# How an Antibody Fv Meets L-Ectoine Synthase

## The starting design and how it sits

What is the target? It is bacterial L-ectoine synthase, an enzyme that makes ectoine, a small solute that helps bacteria withstand salt stress.

Target sequence: MIVREVSEVEGTRSDASGDGWRSRRLLTRADGMGFTITDTTLRPGMEADLWYRNHLEACYCLEGEMQVEDLETGQVHRVGPGTLYALDRHDRHRVRVLAPTRLICVFAPALGGDETHDEHGGYPRAGP

What binds it? The binder is an antibody Fv, one heavy and one light variable domain, with residues numbered sequentially along each chain.

Starting sequence: VH: EVQLQQSGAELVRPGALVKLSCKASGFDNNNYPLHWVKQRPEQGLELIGWIVPGFDFRIYDPKFQDKASITADTSSNTAYLQLSSLTSEDTAVYYCARLRTLSSSYWGQGTTLTVSS VL: DIKMTQSPSSMSASLGESVTITCKASRDINDSLSWYQQKPWKSPKTLIYYADKLADGVPSRFSGSGSGQDYSLTISSLESDDTATYYCLQRFRFIYTFGSGTKLELK

In silico complex, binder last:
């Protein structure tokens, strides 16, 4: 049984940040669950093109407001509290953050914990 | 298939106001960005701005922020471009389009606006 | 604001030749670039999207290339129907800008 508070992750390698985003990785590959759960915060005005080629991702919005544009179809989805979106086909997408936003994100397979986005807006393949 | 059908040509006087329309068919317009593009001879193509009708979300190029007003009627799948305080510089063909990154874009047929005394 | 520098502004070429049109972005646009063909009195038509992907129904003699800031459209085996103006468009994030256009005429 694993019990972990977010304060245990803060300031560690599992507390990663980029321009307009912070991801606190609450479960990582070392935990052996097969997936990662993050507590992710996004700042208003953040916009990014993302493509998770090496992972499936699902995100559940706890607070805030953002838009997710499917770059293949051009469809735009409004994401607010109680909304989940899942990139079940490794969908290329664009996010626009309109208010301070907090997400719980799930990645499968799991992350190592310290990843930042690569040049394509995704995370690297997990190493051996 | 997605089609963007624009309103007919307009001949208007300087200082007037005009409202151009773009009706989408084939797909629901409300969840997709719709772009307005101006084309004058020798000036090429210029983005005016775009709207996501279902969210009432709009962005304008700063050059057009005091000239253009983009709106939509979600029940009729129709977007509008309103141009105010018309001058000869507004004489152009105006396109509605869905500009897309990973696939072909869709374009309306264009509306010719002539501003003449 | 991302500036697109398209060159040349115009060109003439003979049937059967190959020509290349270039667009340079003022910053890396991550392949978010499309090429359009516009014939007189017609709306633009997509030729290439995402730098090098051929749009449906477009002949394979059109090809796109490039990455980062530097992109090209090549038209091989020119036909008289290729007389048109060609535009690039960057759609990187919120900022969308067209190139100034290249007018192609066949001799």
């Amino acid at each position: 049984m694993i019990v972990r508070e977010v304060s245990e992750v803060e300031g560690t390698r599992s507390d990663a940040s980029g321009d307009g985003w912070r991801s606190r990785r609450l479960l990582t590959r070392a935990d052996g669950m097969g997936f990662t759960i993050t507590d992710t915060t996004l700042r208003p005005g953040m916009e990014a093109d993302l493509w998770y080629r090496n992972h499936l991702e699902a995100c559940y919005c706890l607070e805030g407001e953002m838009q997710v544009e499917d770059l293949e179809t051009g469809q735009v989805h409004r994401v607010g509290p109680g909304t989940l979106y899942a990139l079940d086909r490794h969908d290329r997408h664009r996010v626009r953050v309109l208010a301070p936003t907090r997400l719980i994100c799930v990645f499968a397979p799991a992350l190592g914990g310290d990843e930042t986005h690569d040049e394509h807006g995704g995370y690297p393949r997990a190493g051996p | 298939e997605v089609q963007l059908q624009q309103s007919g040509a307009e001949l208007v006087r300087p200082g007037a106001l005009v409202k151009l329309s773009c009706k989408a068919s084939g797909f629901d317009n409300n969840n997709y960005p719709l772009h307005w593009v101006k084309q004058r001879p020798e000036q090429g193509l210029e983005l005016i701005g775009w709207i996501v009708p279902g969210f009432d979300f709009r962005i304008y190029d700063p050059k057009f922020q005091d000239k253009a007003s983009i709106t939509a009627d979600t029940s009729s799948n129709t977007a509008y471009l309103q141009l105010s305080s018309l001058t000869s510089e507004d004489t152009a063909v105006y396109y509605c389009a869905r500009l897309r990154t990973l696939s072909s874009s869709y374009w309306g047929q264009g509306t010719t606006l002539t501003v003449s005394s | 604001d991302i500036k697109m520098t398209q060159s040349p502004s115009s060109m003439s070429a003979s049937l059967g030749e190959s020509v290349t049109i270039t667009c340079k972005a003022s910053r890396d646009i991550n392949d978010s670039l499309s090429w359009y063909q516009q014939k007189p009195w017609k709306s633009p038509k997509t030729l290439i999207y995402y730098a090098d992907k051929l749009a449906d129904g477009v002949p394979s003699r059109f090809s796109g290339s490039g990455s980062g800031q530097d992109y090209s459209l090549t038209i091989s085996s020119l036909e008289s129907d290729d007389t048109a103006t060609y535009y690039c468009l960057q759609r990187f994030r919120f900022i969308y800008t067209f190139g100034s256009g290249t007018k192609l005429e066949l001799k």

Every structure and every effect on binding described here is computed; none has been measured.

How does the starting design sit? The heavy chain covers the target's stretch from G74 to R78. Heavy N31 pairs backbone to backbone with target V76, heavy P33 rests on V76, and heavy F55 spreads over V76, H77 and R78. Heavy L102 lies against target L71, E72 and R92. The light chain faces a more charged area, where light R91 forms a salt bridge with target E69, light R93 and F94 lie against E47, and light Y50 covers R92.

## The tip of the light chain's third loop

What happens when light F92, in CDR-L3, becomes tyrosine (F92Y)? The calculation favors this change, a plain predicted gain, and Y92 joins the parent sequence. F92 makes only slight contact with target R94; Y92 touches both D49 and R94, still lightly. The likely reason is that tyrosine keeps the aromatic ring and adds a hydroxyl, which suits polar, charged neighbors.

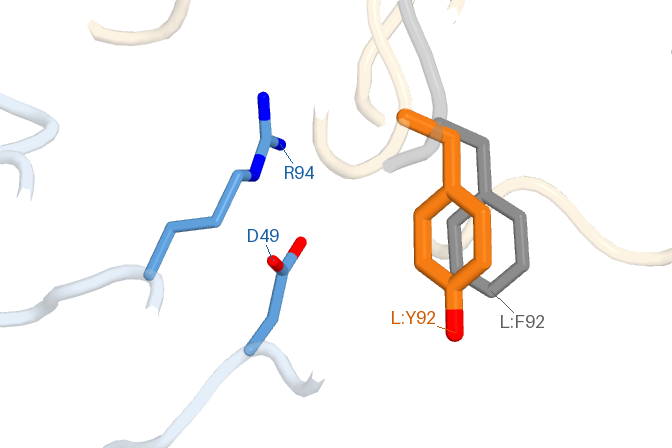
Close-up of light F92Y with target residues D49 and R94; the old side chain is gray, the new one orange and the target's residues blue. The close-ups each come from a single predicted structure, whose polar contacts are dashed; a bond that most other predictions lack is treated as absent in the text.

What does light F94D do, two positions along the same loop? It brings a large predicted loss, so the parent sequence keeps F94. There, the phenylalanine lies against target E47, R94 and R96. With aspartate the model finds no dependable pose, so no new contacts can be read. One inference is that a small, charged side chain cannot replace the broad contact of the ring in this parent sequence.

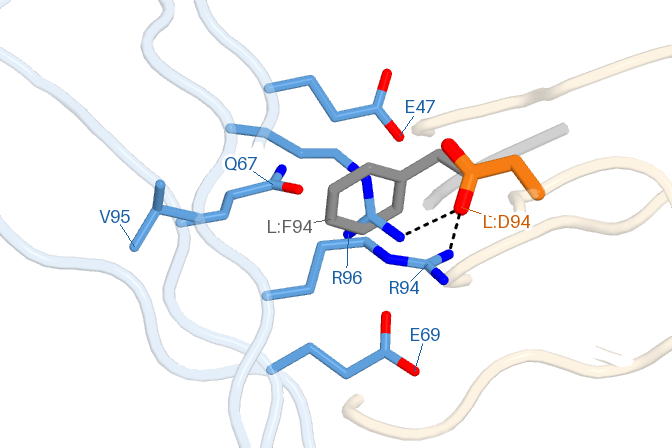
Close-up of light F94D with target residues E47, Q67, E69, R94, V95 and R96.

And if three light-chain residues change together, as N30T/Y92K/R93M? The trio underperforms the parent sequence in silico, by a plain margin, and is not carried forward. T30, in CDR-L1, keeps a light touch on target E119 but loses H120. K92 still grazes D49 and R94 and now reaches E47. R93 had contacted E47, with its side chain bonded to that residue's backbone and its own backbone bonded to R94; M93 only brushes E47. Light S32 gains a hydrogen bond to D49. Losing the polar reach of R93 may contribute, but the round cannot divide the blame among the three.

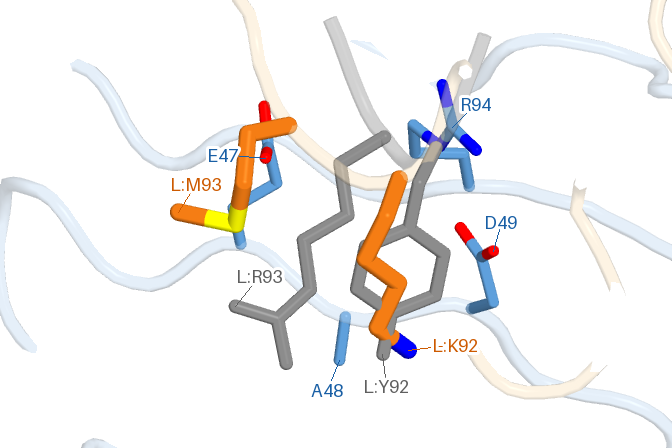
Close-up of light R93M and Y92K with target residues E47, A48, D49 and R94.

## The heavy chain's third loop

How does the interface respond to heavy R100I, in CDR-H3? The change is predicted to be tolerated, with no clear difference either way, and the parent sequence keeps R100. The arginine touches target E72, T73 and G74 only loosely, while I100 lies more firmly on T73 and G74. Perhaps the isoleucine's greasy contact makes up for the lost charge.

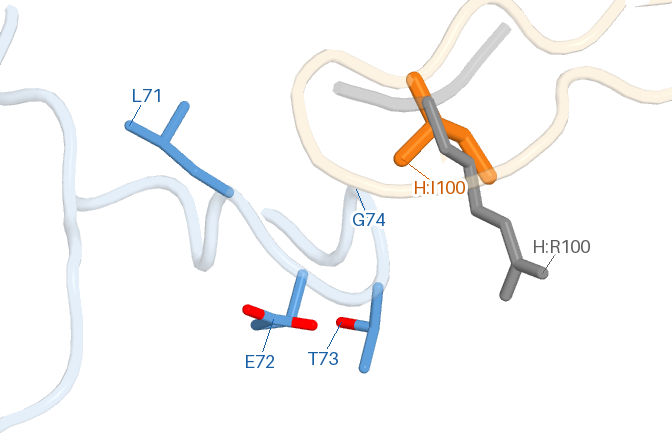
Close-up of heavy R100I with target residues L71, E72, T73 and G74.

## Light R93 on its own

What if light R93 alone becomes asparagine (R93N)? This is predicted to be severely damaging, and R93 stays. In the parent sequence its side chain bonds to the backbone of target E47 and lies against that residue, while its backbone bonds to R94. The variant has no pose reliable enough to show what replaces this. Asparagine is shorter and uncharged, so it probably cannot serve acidic E47 as arginine does.

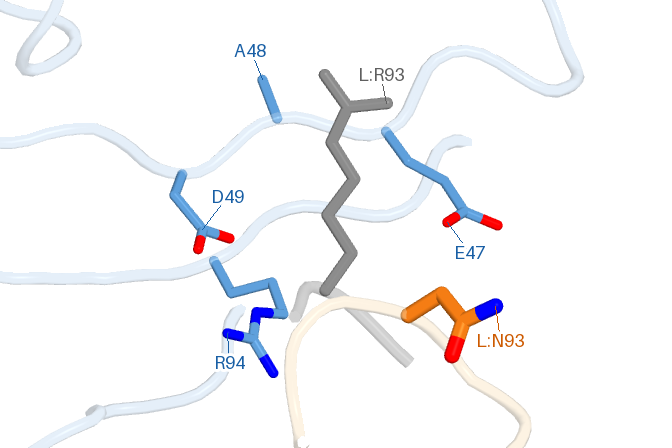
Close-up of light R93N, laid onto the earlier design's pose, with target residues E47, A48, D49 and R94.

## The heavy chain's first two loops

What does trimming heavy V52, in CDR-H2, to alanine (V52A) do? The calculation strongly disfavors it, and the parent sequence is unchanged. V52 rests on target V76, one hydrophobic side chain against another. With A52, the model is no longer sure how the two proteins sit together. The smaller side chain presumably leaves too little hydrophobic contact with V76.

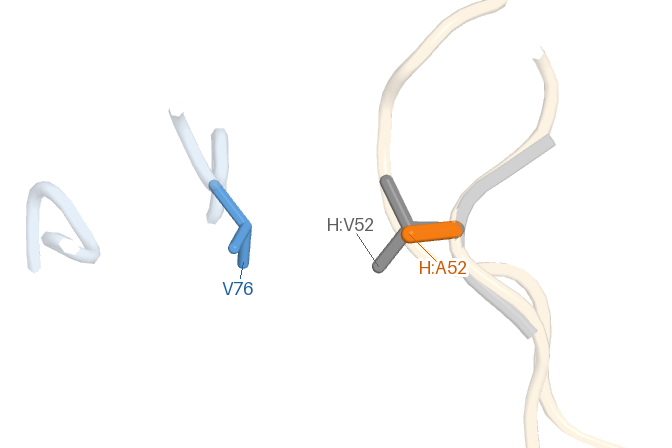
Close-up of heavy V52A, laid onto the earlier design's pose, with target residue V76.

What follows when heavy Y32D/P33Q/T101V arrive together, two in CDR-H1 and one in CDR-H3? The trio outperforms the parent sequence in silico, a plain gain, and all three changes are carried forward. Y32 had lain against target T73 and Q75; D32 merely grazes T73, G74 and Q75. Q33 keeps P33's contact with V76 and adds side-chain hydrogen bonds to E69 and to the backbone of G74. V101 settles on L71, which T101 had only brushed. Nearby, the side chains of heavy N31 and R100 gain bonds to the backbones of V76 and T73. Glutamine can form side-chain hydrogen bonds that proline cannot, a plausible source of gain, though the three changes are never separated.

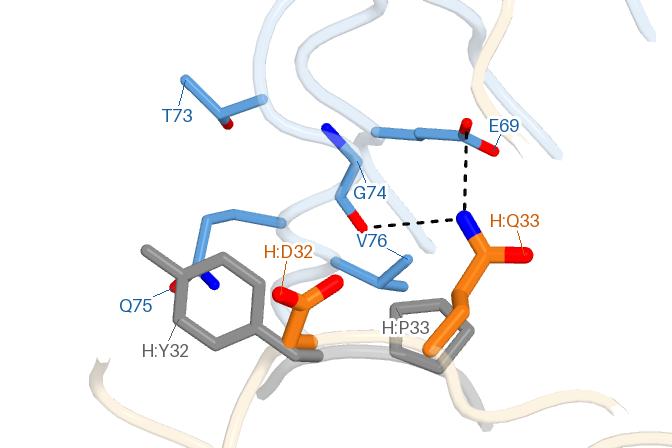
Close-up of heavy P33Q and Y32D with target residues E69, T73, G74, Q75 and V76.

## Back to the third heavy loop

Does heavy S103N, in CDR-H3, alter the prediction? Hardly: the result is level with the parent sequence, which keeps S103. Both side chains hydrogen-bond to the backbone of target E72. Around them, heavy R98 gains a bond to the backbone of T73 while R100 gives one up and leans on G74 instead. Since serine and asparagine are both small and polar, the shared bond may be why little changes.

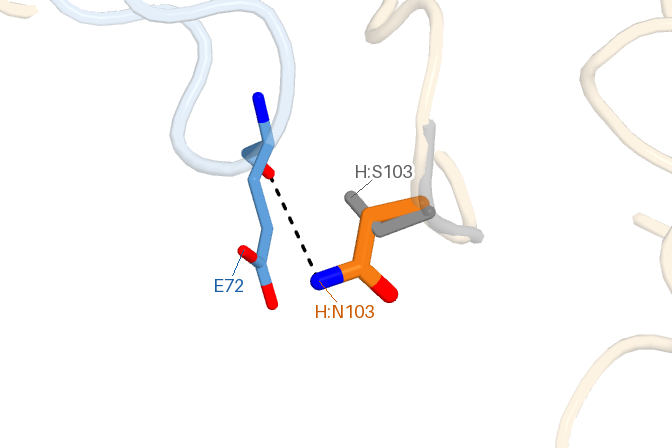
Close-up of heavy S103N with target residue E72.

## The light chain over target R92

How does light Y50E, in CDR-L2, fare opposite an arginine? It is predicted to be damaging, a plain loss, so Y50 remains. The tyrosine both hydrogen-bonds to target R92 and lies against it; E50 forms a salt bridge with the same residue. Opposite charges should attract, yet here the salt bridge apparently does not repay the loss of the aromatic contact.

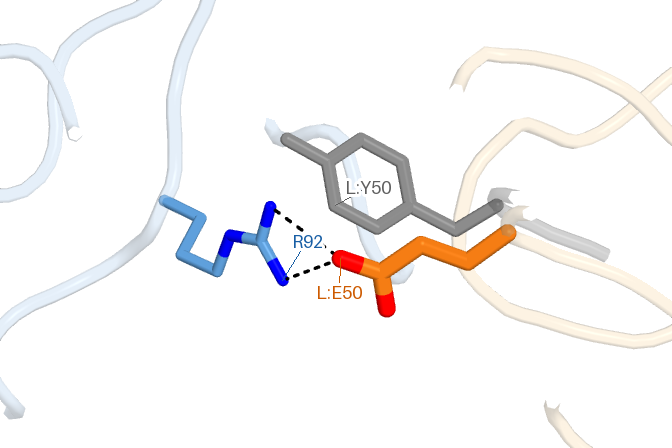
Close-up of light Y50E with target residue R92.

What does light F94D do now, in a parent sequence that carries the three heavy-chain changes? This time it is predicted to be advantageous, a plain gain, and D94 is carried forward. F94 had been lying against target E47 and R96, whereas D94 holds no steady contact. Light R91 also no longer sits close to the like charge of R96. These contacts do not explain why the same change was so costly before. The two parent sequences differ only by heavy Y32D/P33Q/T101V, so the effect seems to depend on context, but which of those residues matters is unknown.

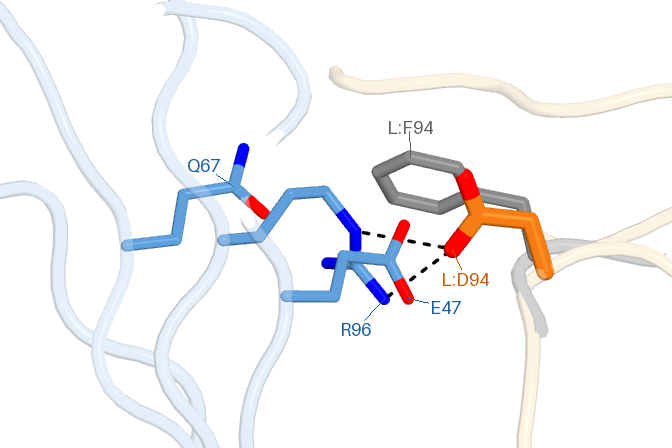
Close-up of light F94D with target residues E47, Q67 and R96.

## Combined changes on the heavy chain

What if heavy F55L/R100I/S103N are made at once, the first in CDR-H2 and the others in CDR-H3? Together they give a plain predicted loss, and none is kept. F55 covers target Q67, V76, H77 and R78; L55 keeps V76 and R78, and its backbone bonds to R78. I100 rests on G74 but lacks R100's bond to the backbone of T73, and N103 loses the bond to E72. Heavy L102 and V101 also lose contacts with L71, while heavy F57 gains one with R96. Leucine is smaller than phenylalanine and not aromatic, which may explain part of the loss. R100I and S103N were each tolerated alone, but in earlier parent sequences, so F55L cannot be singled out.

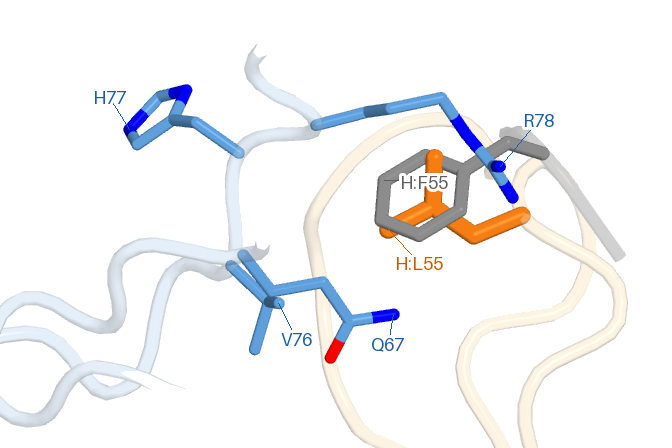
Close-up of heavy F55L with target residues Q67, V76, H77 and R78.

How does heavy D32F, in CDR-H1, compare? It is predicted to be tolerated, about even with the parent sequence, where D32 stays. Either residue only skims the target: D32 meets T73, G74 and Q75, and F32 meets G74, Q75 and V76. Heavy N31 loses its side-chain bond to the backbone of V76, and heavy Q33 loses its bond to E69. The contacts alone would suggest a loss, so they do not account for the even result.

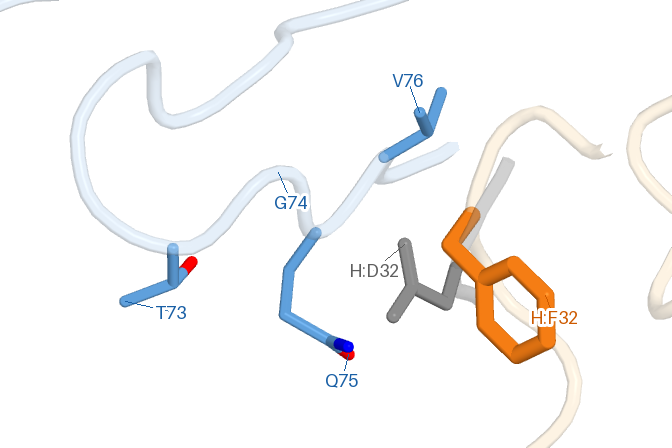
Close-up of heavy D32F with target residues T73, G74, Q75 and V76.

## Changes across both chains

What becomes of the complex with heavy N31Q and light Y50L/D94F together? A large predicted loss follows, and the parent sequence stands. N31 lies against target Q75 and H77 and bonds to the backbone of V76 through both its backbone and its side chain. Y50 bonds to and covers R92, while D94 has no steady partner. The variant yields no trustworthy pose. Glutamine's extra length may upset the snug fit of N31, and leucine cannot make tyrosine's hydrogen bond, but the round does not say which change matters most.

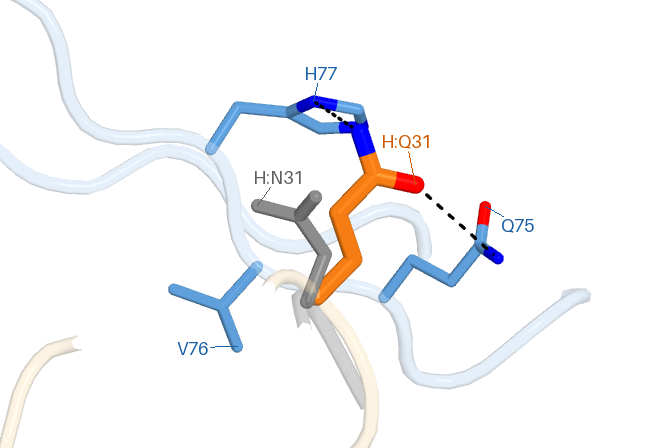
Close-up of heavy N31Q with target residues Q75, V76 and H77.

What does light R91S, in CDR-L3, do to a salt bridge? It removes the one with target E69, yet the prediction stays about level, and the parent sequence keeps R91. S91 retains the backbone bond to R94. Light S32 loses its bond to R94, and heavy F57 gains contact with R96. Arginine also sits near the like charge of R94, so relief from that repulsion may offset the lost salt bridge.

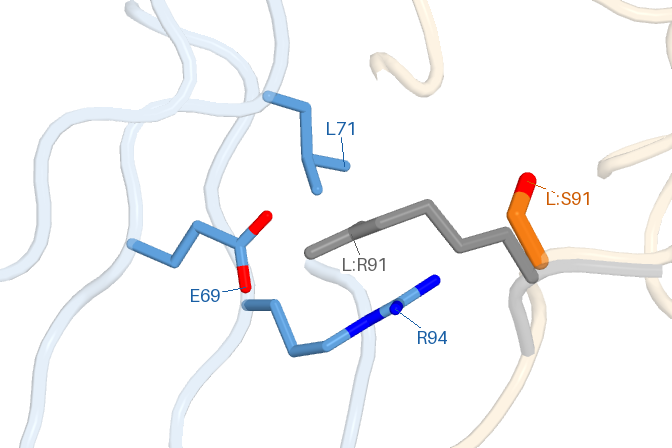
Close-up of light R91S with target residues E69, L71 and R94.

## The final design

Which design ranks best overall? It is the one carrying heavy Y32D/P33Q/T101V and light F92Y/F94D, with a large predicted gain over the start and a confidently modelled interface.

Final sequence: VH: EVQLQQSGAELVRPGALVKLSCKASGFDNNNDQLHWVKQRPEQGLELIGWIVPGFDFRIYDPKFQDKASITADTSSNTAYLQLSSLTSEDTAVYYCARLRVLSSSYWGQGTTLTVSS VL: DIKMTQSPSSMSASLGESVTITCKASRDINDSLSWYQQKPWKSPKTLIYYADKLADGVPSRFSGSGSGQDYSLTISSLESDDTATYYCLQRYRDIYTFGSGTKLELK

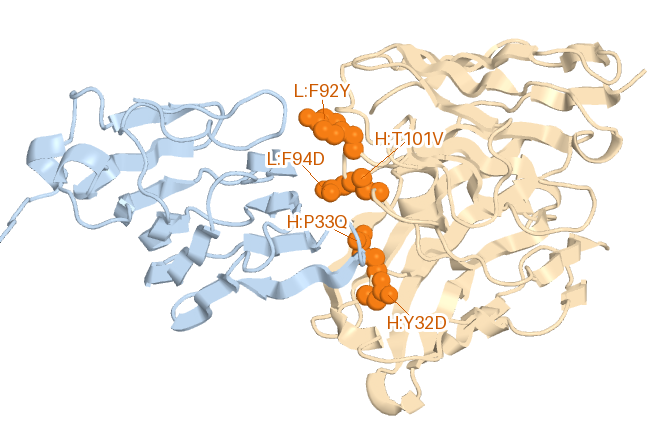
The whole final complex, with the target in pale blue, the binder in pale orange, and the side chains that differ from the start as orange spheres.

## What this target wants from a binder

Which positions carry the interface? On the heavy chain, the predictions favor a hydrophobic side chain larger than alanine at 52, against target V76. They also lean toward a broad aromatic at 55 and asparagine at 31, though both were tested only in combination. Glutamine at 33 and valine at 101 arrive with a gain they share with D32. L102, never varied, lies across L71, E72 and R92.

What does the light chain need? Arginine at 93 suits acidic E47: asparagine alone is heavily disfavored, and methionine appears in a losing trio. Tyrosine at 50 is favored over glutamate opposite R92, and tyrosine over phenylalanine at 92, near D49 and R94.

Where is there freedom, and what is best avoided? Heavy 32 accepts aspartate or phenylalanine in the later parent sequence, and light 91 accepts serine. Heavy 100 and 103 tolerate single changes, but not clearly combined ones. The predictions advise against shrinking V52, removing the charge at light R93, or trading Y50's ring for a salt bridge alone. Light 94 carries the broadest caution: aspartate there is predicted to hurt in one parent sequence and help in another, so a change is best judged again whenever its surroundings change.